# A nanobody against the heme-degrading monooxygenase HmoA

An arginine on a helix of HmoA, a heme-degrading monooxygenase from Actinomycetes, was the most distinctive residue of this site, a long, charged side chain among prolines, glycines and aromatic rings. The structures described here were computed, and every effect on binding came from a calculation rather than an experiment.

Target sequence: MALEIALIDVVAGQEEAFEAAYREARRQLTAAGALSIRMTRGIETPTRFVLLVEWDSVETHEAFRAGEGFPIWRGLIGPHFANAPHVEHFNDVEG

Starting nanobody: QVQLVESGGGVVQTGDSLMLSCTVSGHISSNSFIGWFRQTPRKQREFVAAISVGVDVKIYGNSVKGRFTVSRDNAKNMVYLRMNSLKPEDTAVYFCAVQGPDSWAIAQAESWLYWGQGTQVTVSS

This is the structural model for those sequences.
Amino acid sequence: MALEIALIDVVAGQEEAFEAAYREARRQLTAAGALSIRMTRGIETPTRFVLLVEWDSVETHEAFRAGEGFPIWRGLIGPHFANAPHVEHFNDVEG
Amino acid sequence: QVQLVESGGGVVQTGDSLMLSCTVSGHISSNSFIGWFRQTPRKQREFVAAISVGVDVKIYGNSVKGRFTVSRDNAKNMVYLRMNSLKPEDTAVYFCAVQGPDSWAIAQAESWLYWGQGTQVTVSS
Repeated sequence: MALEIALIDVVAGQEEAFEAAYREARRQLTAAGALSIRMTRGIETPTRFVLLVEWDSVETHEAFRAGEGFPIWRGLIGPHFANAPHVEHFNDVEG
Repeated sequence: QVQLVESGGGVVQTGDSLMLSCTVSGHISSNSFIGWFRQTPRKQREFVAAISVGVDVKIYGNSVKGRFTVSRDNAKNMVYLRMNSLKPEDTAVYFCAVQGPDSWAIAQAESWLYWGQGTQVTVSS
């Protein structure tokens, strides 16, 4: 199980449009096998968002990027990105 | 290696329509986008429209939404931009470009890999 973290900067003034686009686009993640999805908006920096997605593995996330859902996801939310998001995957620390 | 050649630019009147064409040669991933940007002197390139290669996903910049249509002819390896209800503000050099599947910021010119030479569109009052 791998947690994807995506740090996303949205073009100033497009935050609500981005949120609406995300609500439509998230079904592409679910269809690709996302185990859980959270989208969060920055308190100190309201143009900054963090997306958290649980996947079975990094390979499952990579398979989504090769599939037909990925251009749909990218086409809906990508116009609102101010820059390339920072994306990494993490394992749980047990305790 | 990818090459892009734009055509169809010219001088038109306010309210006219014009169709631009982009001939695309070389290998392009089915998850890529082919799109259009425009640039006026001393300004950065502005995103206009894009279409995905494999799945029919179309994206429009806010300034052209409802007026412009992007389309693709797979048999001819061509992408088109139909521009309706043209305004003087649409005057620019129009560029065709390709964004690979690993790029994210669709509206940002820096995320596009291959570019054509551009075609001039001039809209008179």

Residues are numbered sequentially along each chain, without an antibody numbering scheme. The arginine, target R74, began with hydrogen bonds to the side chain of binder Q99 and the backbone of G100, P101 and S103, all in CDR3. The binder's CDR1 lay against target A66, P71 and R74, and its CDR2 ran along the target from E68 to P79. Each step edited the best design so far, the incumbent, and was judged against it.

## 1. S103W

The predicted verdict on S103W was reduced binding. This CDR3 serine had hydrogen-bonded to target R74 through its backbone, and with tryptophan there the binder had no reliable placement. The large ring may have crowded the loop around the arginine.

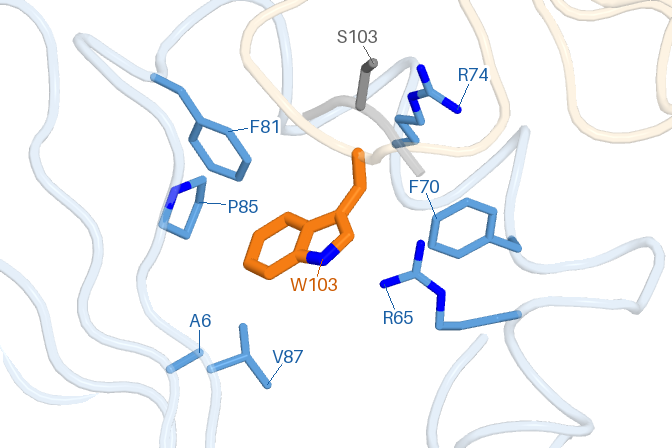
Close-up of S103W near target R65, F70, R74 and F81, with the old side chain gray, the new one orange and target residues blue. Each close-up shows one of several predicted models, with close polar atoms joined by dashes; the text goes by what most predictions agree on, which may be fewer bonds.

## 2. F33L, V55I and I106L

Swapped into the incumbent, F33L, V55I and I106L sharply impaired predicted binding. Binder F33 in CDR1 had rested on target P71 and R74, V55 in CDR2 on E68 and P71, and I106 in CDR3 on G78 and P79. All stayed hydrophobic, yet no dependable pose emerged, and this step could not apportion the loss.

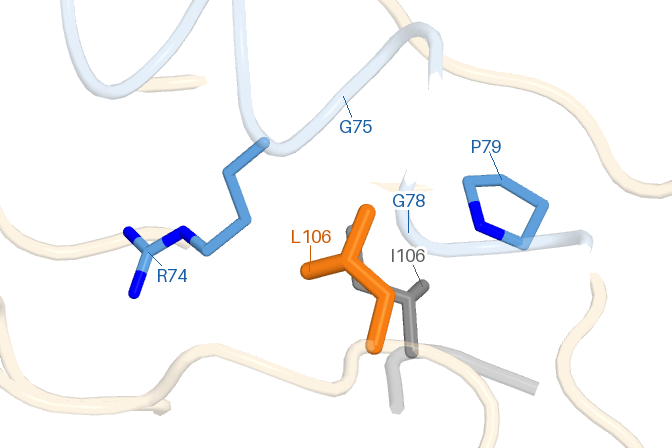
The I106L edit beside target R74, G75, G78 and P79.

## 3. N31T, F33L and G100A

Together, N31T, F33L and G100A were expected to lower affinity. Binder N31 in CDR1 had hydrogen-bonded to the backbone of target A66, while F33 and G100 both met R74. The edits shortened a polar side chain, removed a ring and restricted a flexible backbone. Any could have contributed, and the modelled pose was too uncertain to tell.

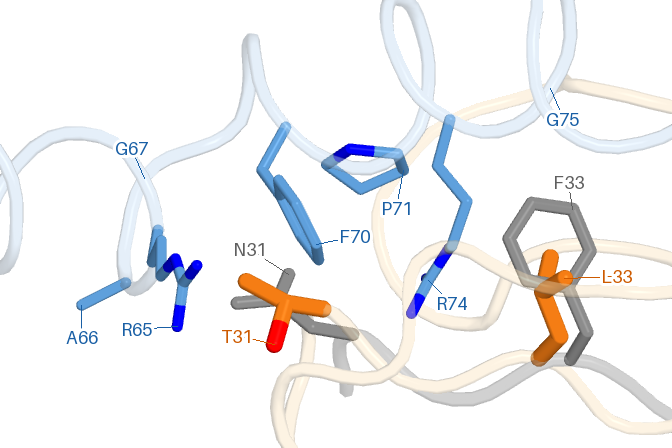
N31T and F33L with target A66, P71, R74 and their neighbours.

## 4. N31L

Predicted affinity after N31L was greatly reduced. Leucine could not make the asparagine's side-chain hydrogen bond to target A66, and the complex had no trustworthy pose. In this sequence, that polar contact may have helped to position CDR1.

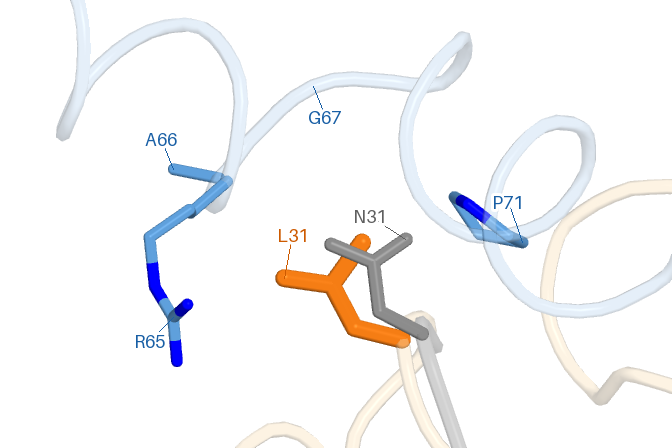
N31L beside target R65, A66, G67 and P71.

## 5. V57M

The computed verdict on V57M was improved binding. Valine at this CDR2 position had reached only target I72, whereas methionine also lay against G75 and L76. Binder I106 gained contact with target R74 as well. A long, flexible, nonpolar side chain probably suited this greasy stretch of helix. The edit was carried forward.

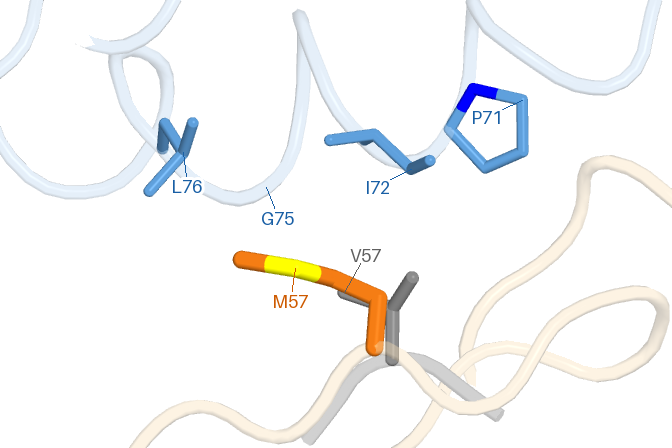
V57M against target P71, I72, G75 and L76.

## 6. N31Y, S32G and M57Y

Introduced together, N31Y, S32G and M57Y severely weakened modelled binding. In the incumbent, binder N31 had hydrogen-bonded to the backbone of target R65 and, through its own backbone, to R74. Its CDR1 neighbour S32 had only grazed R74, and M57 had covered I72, G75 and L76. No convincing pose remained. Bulky tyrosines or a looser CDR1 might have been responsible.

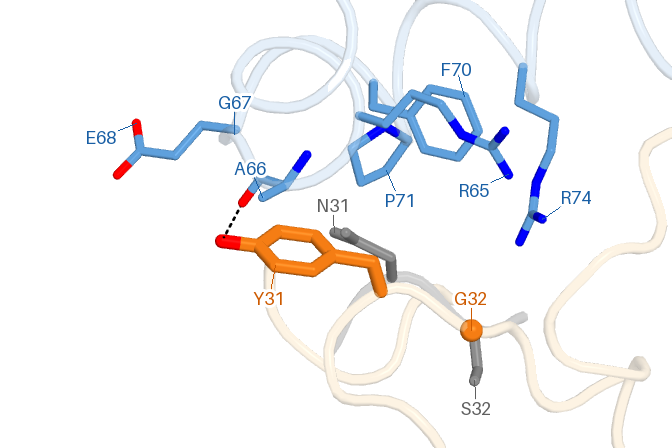
N31Y and S32G near target R65, A66, P71 and R74.

## 7. S103G

S103G was expected to raise affinity, and it joined the incumbent. Glycine kept the backbone hydrogen bond to target R74, while binder I106 lost its contact with that arginine. The contacts did not explain the gain. Given the result with tryptophan, this part of CDR3 may have preferred minimal bulk or a freer backbone.

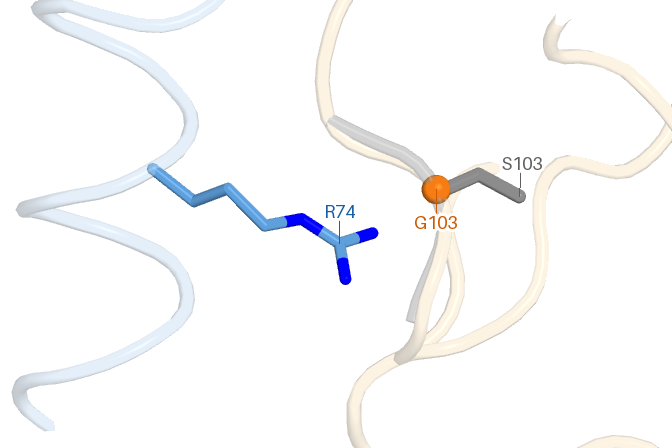
S103G next to target R74.

## 8. N31L

Predicted affinity after N31L, now tried alongside M57 and G103, was improved. Leucine gave up the hydrogen bond to target R65 but settled against A66 and P71, keeping its backbone bond to R74. Binder I59 also gained contact with target P79. The edit was kept.

The same edit had caused a large predicted loss in step 4, when V57M and S103G were absent. One or both of those edits perhaps steadied the complex enough for nonpolar packing to replace a polar anchor.

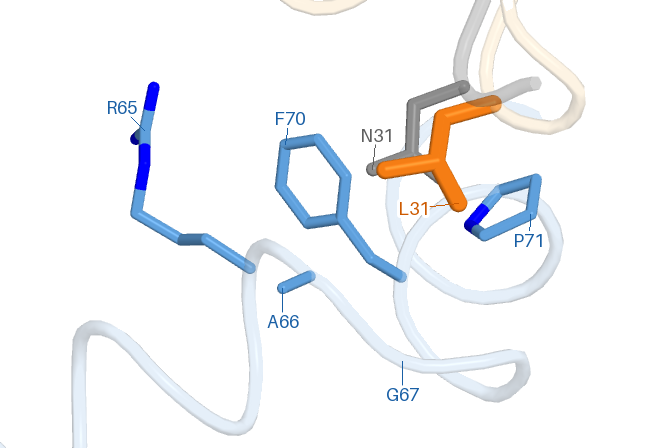
N31L among target R65, A66, G67, F70 and P71.

## 9. L31I, P101D and G103H

The predicted verdict on L31I, P101D and G103H was much reduced binding. Binder L31 had lain on target A66 and P71, P101 had brushed R65, F70 and R74, and G103 had bonded to R74. The variant could not be placed with confidence. Bulk at 103 was one suspect, but altered branching at 31 and the lost proline were equally untested alone.

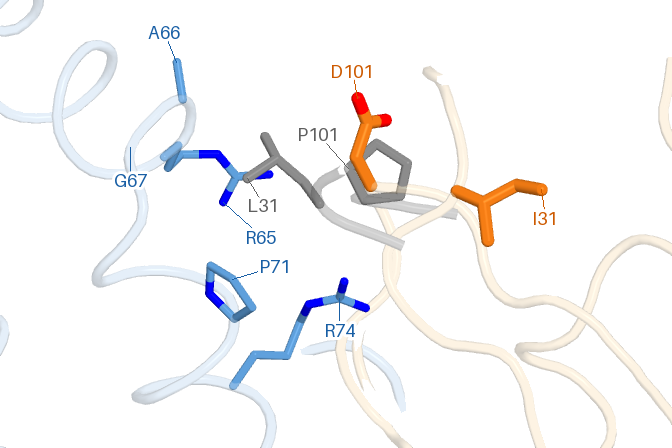
L31I and P101D laid onto the earlier design's pose, near target R65, A66, P71 and R74.

## 10. F33L

Placed in the incumbent by itself, F33L greatly impaired predicted binding. Phenylalanine had spanned target P71, R74 and G75, and leucine yielded no reliable pose. A flat aromatic face can stack against proline and arginine and lie close over glycine, which leucine probably could not match. This edit may also have contributed to the losses in steps 2 and 3.

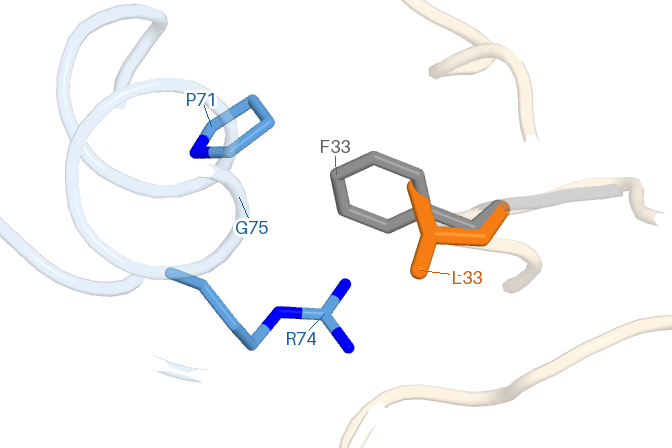
F33L laid onto the earlier design's pose, beside target P71, R74 and G75.

## 11. Q99L

Q99L was expected to leave affinity about the same. Leucine traded the glutamine's hydrogen bond to target R74 for packing against it. Binder L31 and F33 lost their contacts with that arginine, and D102 lost its salt bridge to target R65. The new packing may have offset these losses, and the incumbent stayed as it was.

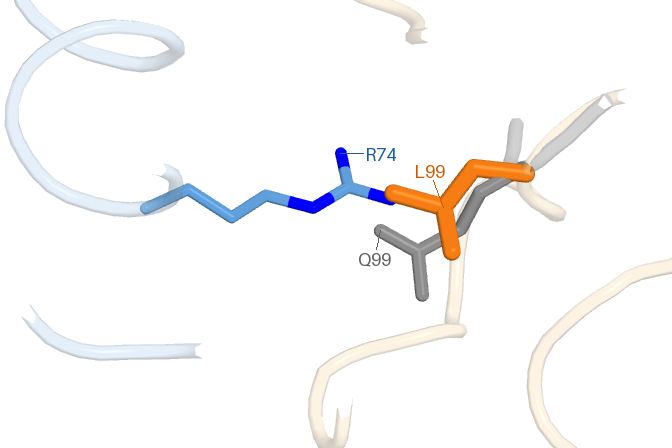
Q99L beside target R74.

## 12. L31E, G100S and A105I

Computed affinity after L31E, G100S and A105I was far lower. The edits put a charge where binder L31 had met target A66 and P71, added a side chain where G100 had bonded to R74, and enlarged A105, which had fitted against F81 and N83. Each was a plausible strain, but without a credible pose none could be singled out.

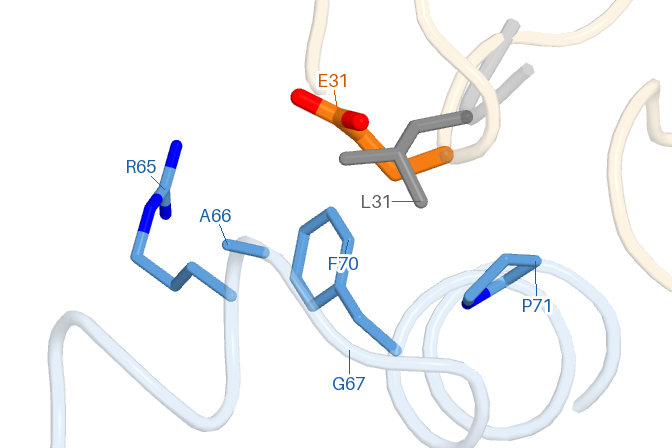
L31E near target R65, A66, F70 and P71.

## 13. Q108K

The modelled verdict on Q108K was reduced binding. This CDR3 glutamine had skimmed target V11, F81 and A82, and lysine made firmer contact with A82. However, binder I59 and A107 lost target P79, and A105 lost F81. The longer, charged side chain may have shifted the binder off this nonpolar patch.

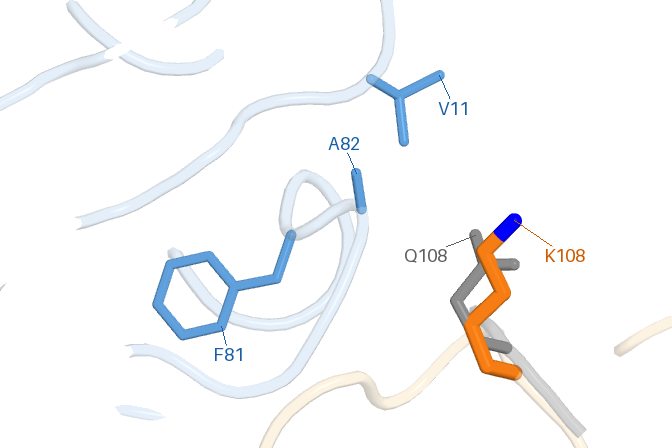
Q108K with target V11, F81 and A82.

## 14. S32D

Swapped into the incumbent, S32D cut predicted binding sharply. Where serine had hardly reached target R74, aspartate pressed against it and formed a salt bridge. Meanwhile binder L31 lost its packing on target A66 and P71 and its backbone bond to R74. The attractive charge pair apparently came at the cost of a more valuable CDR1 arrangement.

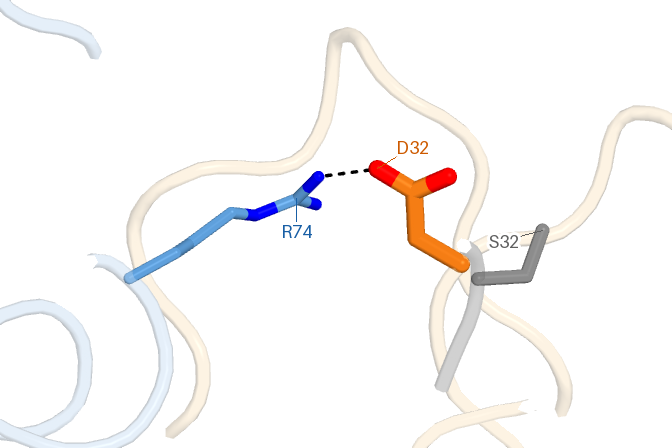
S32D next to target R74.

## 15. I106M

I106M was expected to lower affinity. Methionine kept the isoleucine's contacts with target R74, G78 and P79, including the backbone-to-backbone hydrogen bond with G78, but binder A107 came away from P79. The stiffer, branched isoleucine may have held this stretch of CDR3 in better shape.

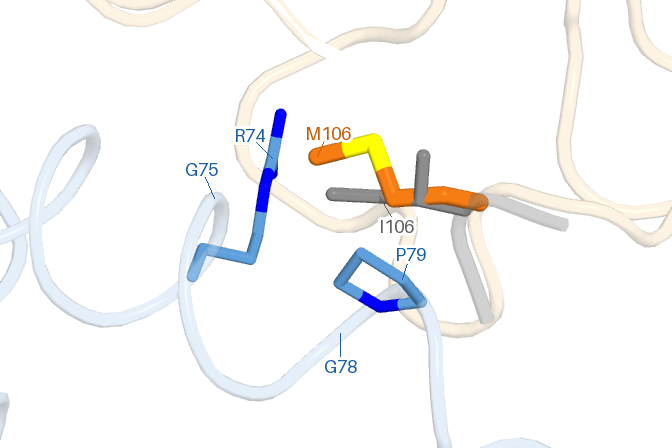
I106M against target R74, G75, G78 and P79.

## 16. I106F

Predicted affinity after I106F was greatly reduced. The ring added target G75 to the position's contacts, and binder W104 gained target A84. However, the backbone hydrogen bond with G78 disappeared, as did the contacts of binder L31 with target A66, P71 and R74. The ring was probably too large to let the main chains meet.

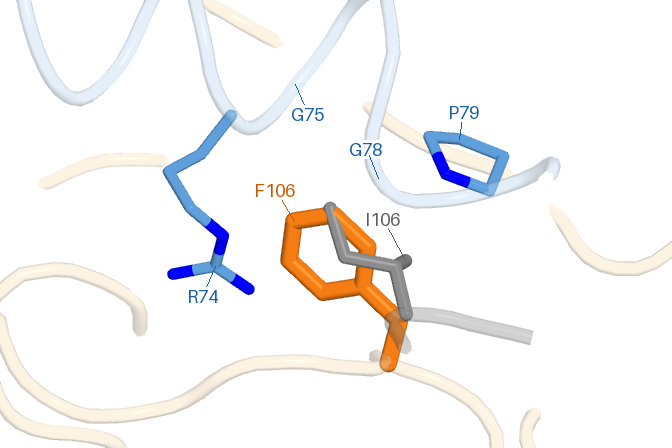
I106F against target R74, G75, G78 and P79.

## 17. S52A, Q99L and E110G

The predicted verdict on S52A, Q99L and E110G was improved binding, and all were carried forward. Binder position 52 in CDR2 lost its faint touch on target P71, L99 only grazed R74 where glutamine had bonded, and position 110 in CDR3 made no lasting contact before or after. Binder A107 also lost target P79.

These contacts did not account for the gain. Since Q99L alone had been neutral, the benefit presumably involved one or both of the other edits, perhaps through loop shape.

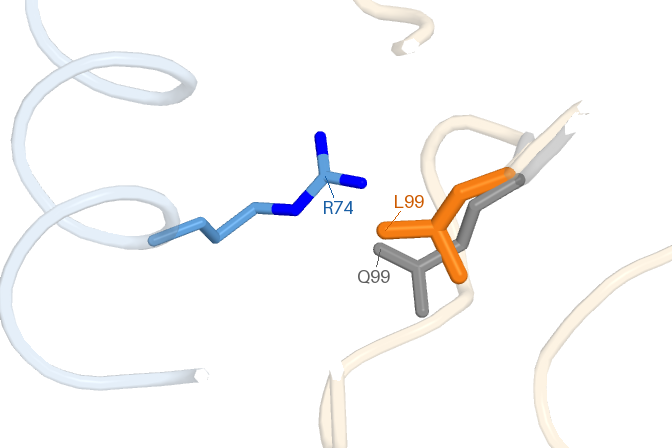
The Q99L edit beside target R74.

## 18. F33I

Introduced into the incumbent, F33I impaired predicted binding. Isoleucine kept contact with target R74 but lost P71 and G75. Binder M57 gained target I72 and I106 gained G75, evidently without making up the difference. As with leucine, an aliphatic side chain seemed a poor substitute for the ring.

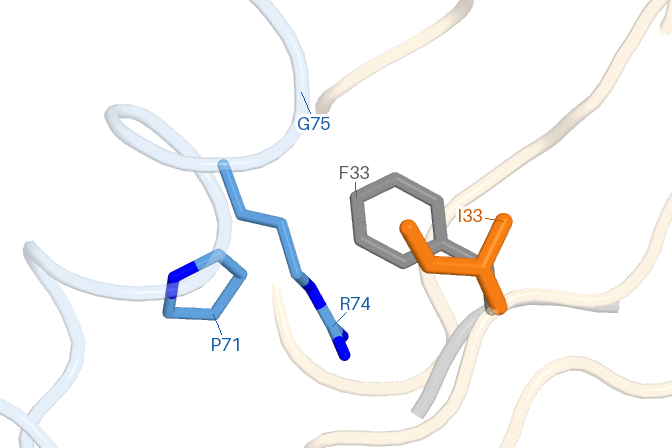
F33I beside target P71, R74 and G75.

## The final design

The best design was the incumbent from step 17, carrying N31L, S52A, V57M, Q99L, S103G and E110G. It was predicted to bind far better than the start, with a confidently modelled interface.

Final nanobody: QVQLVESGGGVVQTGDSLMLSCTVSGHISSLSFIGWFRQTPRKQREFVAAIAVGVDMKIYGNSVKGRFTVSRDNAKNMVYLRMNSLKPEDTAVYFCAVLGPDGWAIAQAGSWLYWGQGTQVTVSS

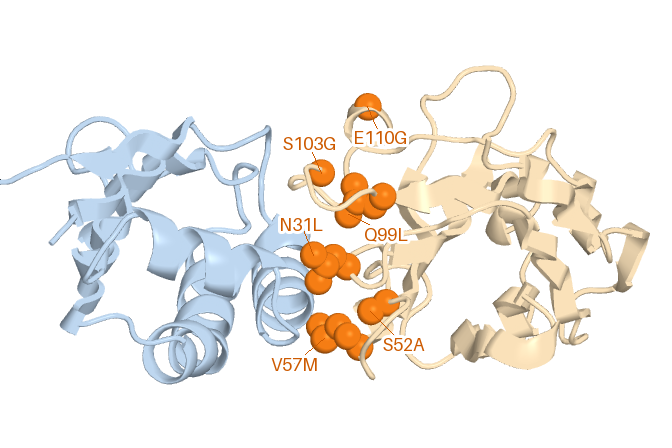
The whole final complex, with the target pale blue, the binder pale orange and side chains that differ from the start as orange spheres.

## What this target wants

The predictions favored meeting target R74 with backbone hydrogen bonds, from binder L31, G100 and G103, and surrounding it with nonpolar packing. They favored an aromatic ring at binder position 33, a flexible hydrophobe such as methionine at 57, glycine at 103, and isoleucine at 106 with its backbone bonded to target G78. Leucine suited position 31 only once M57 and G103 were present.

Binder W104 lay against target F70, W73, R74, F81 and P85, with V55, I59 and A105 completing the interface. None of these was edited alone, so their best side chains remained unknown.

The predictions argued against aliphatic replacements at 33, tryptophan at 103, methionine or phenylalanine at 106, aspartate at 32 and lysine at 108. A new contact, even a salt bridge to target R74, tended not to pay when it displaced the packing of CDR1 or CDR3.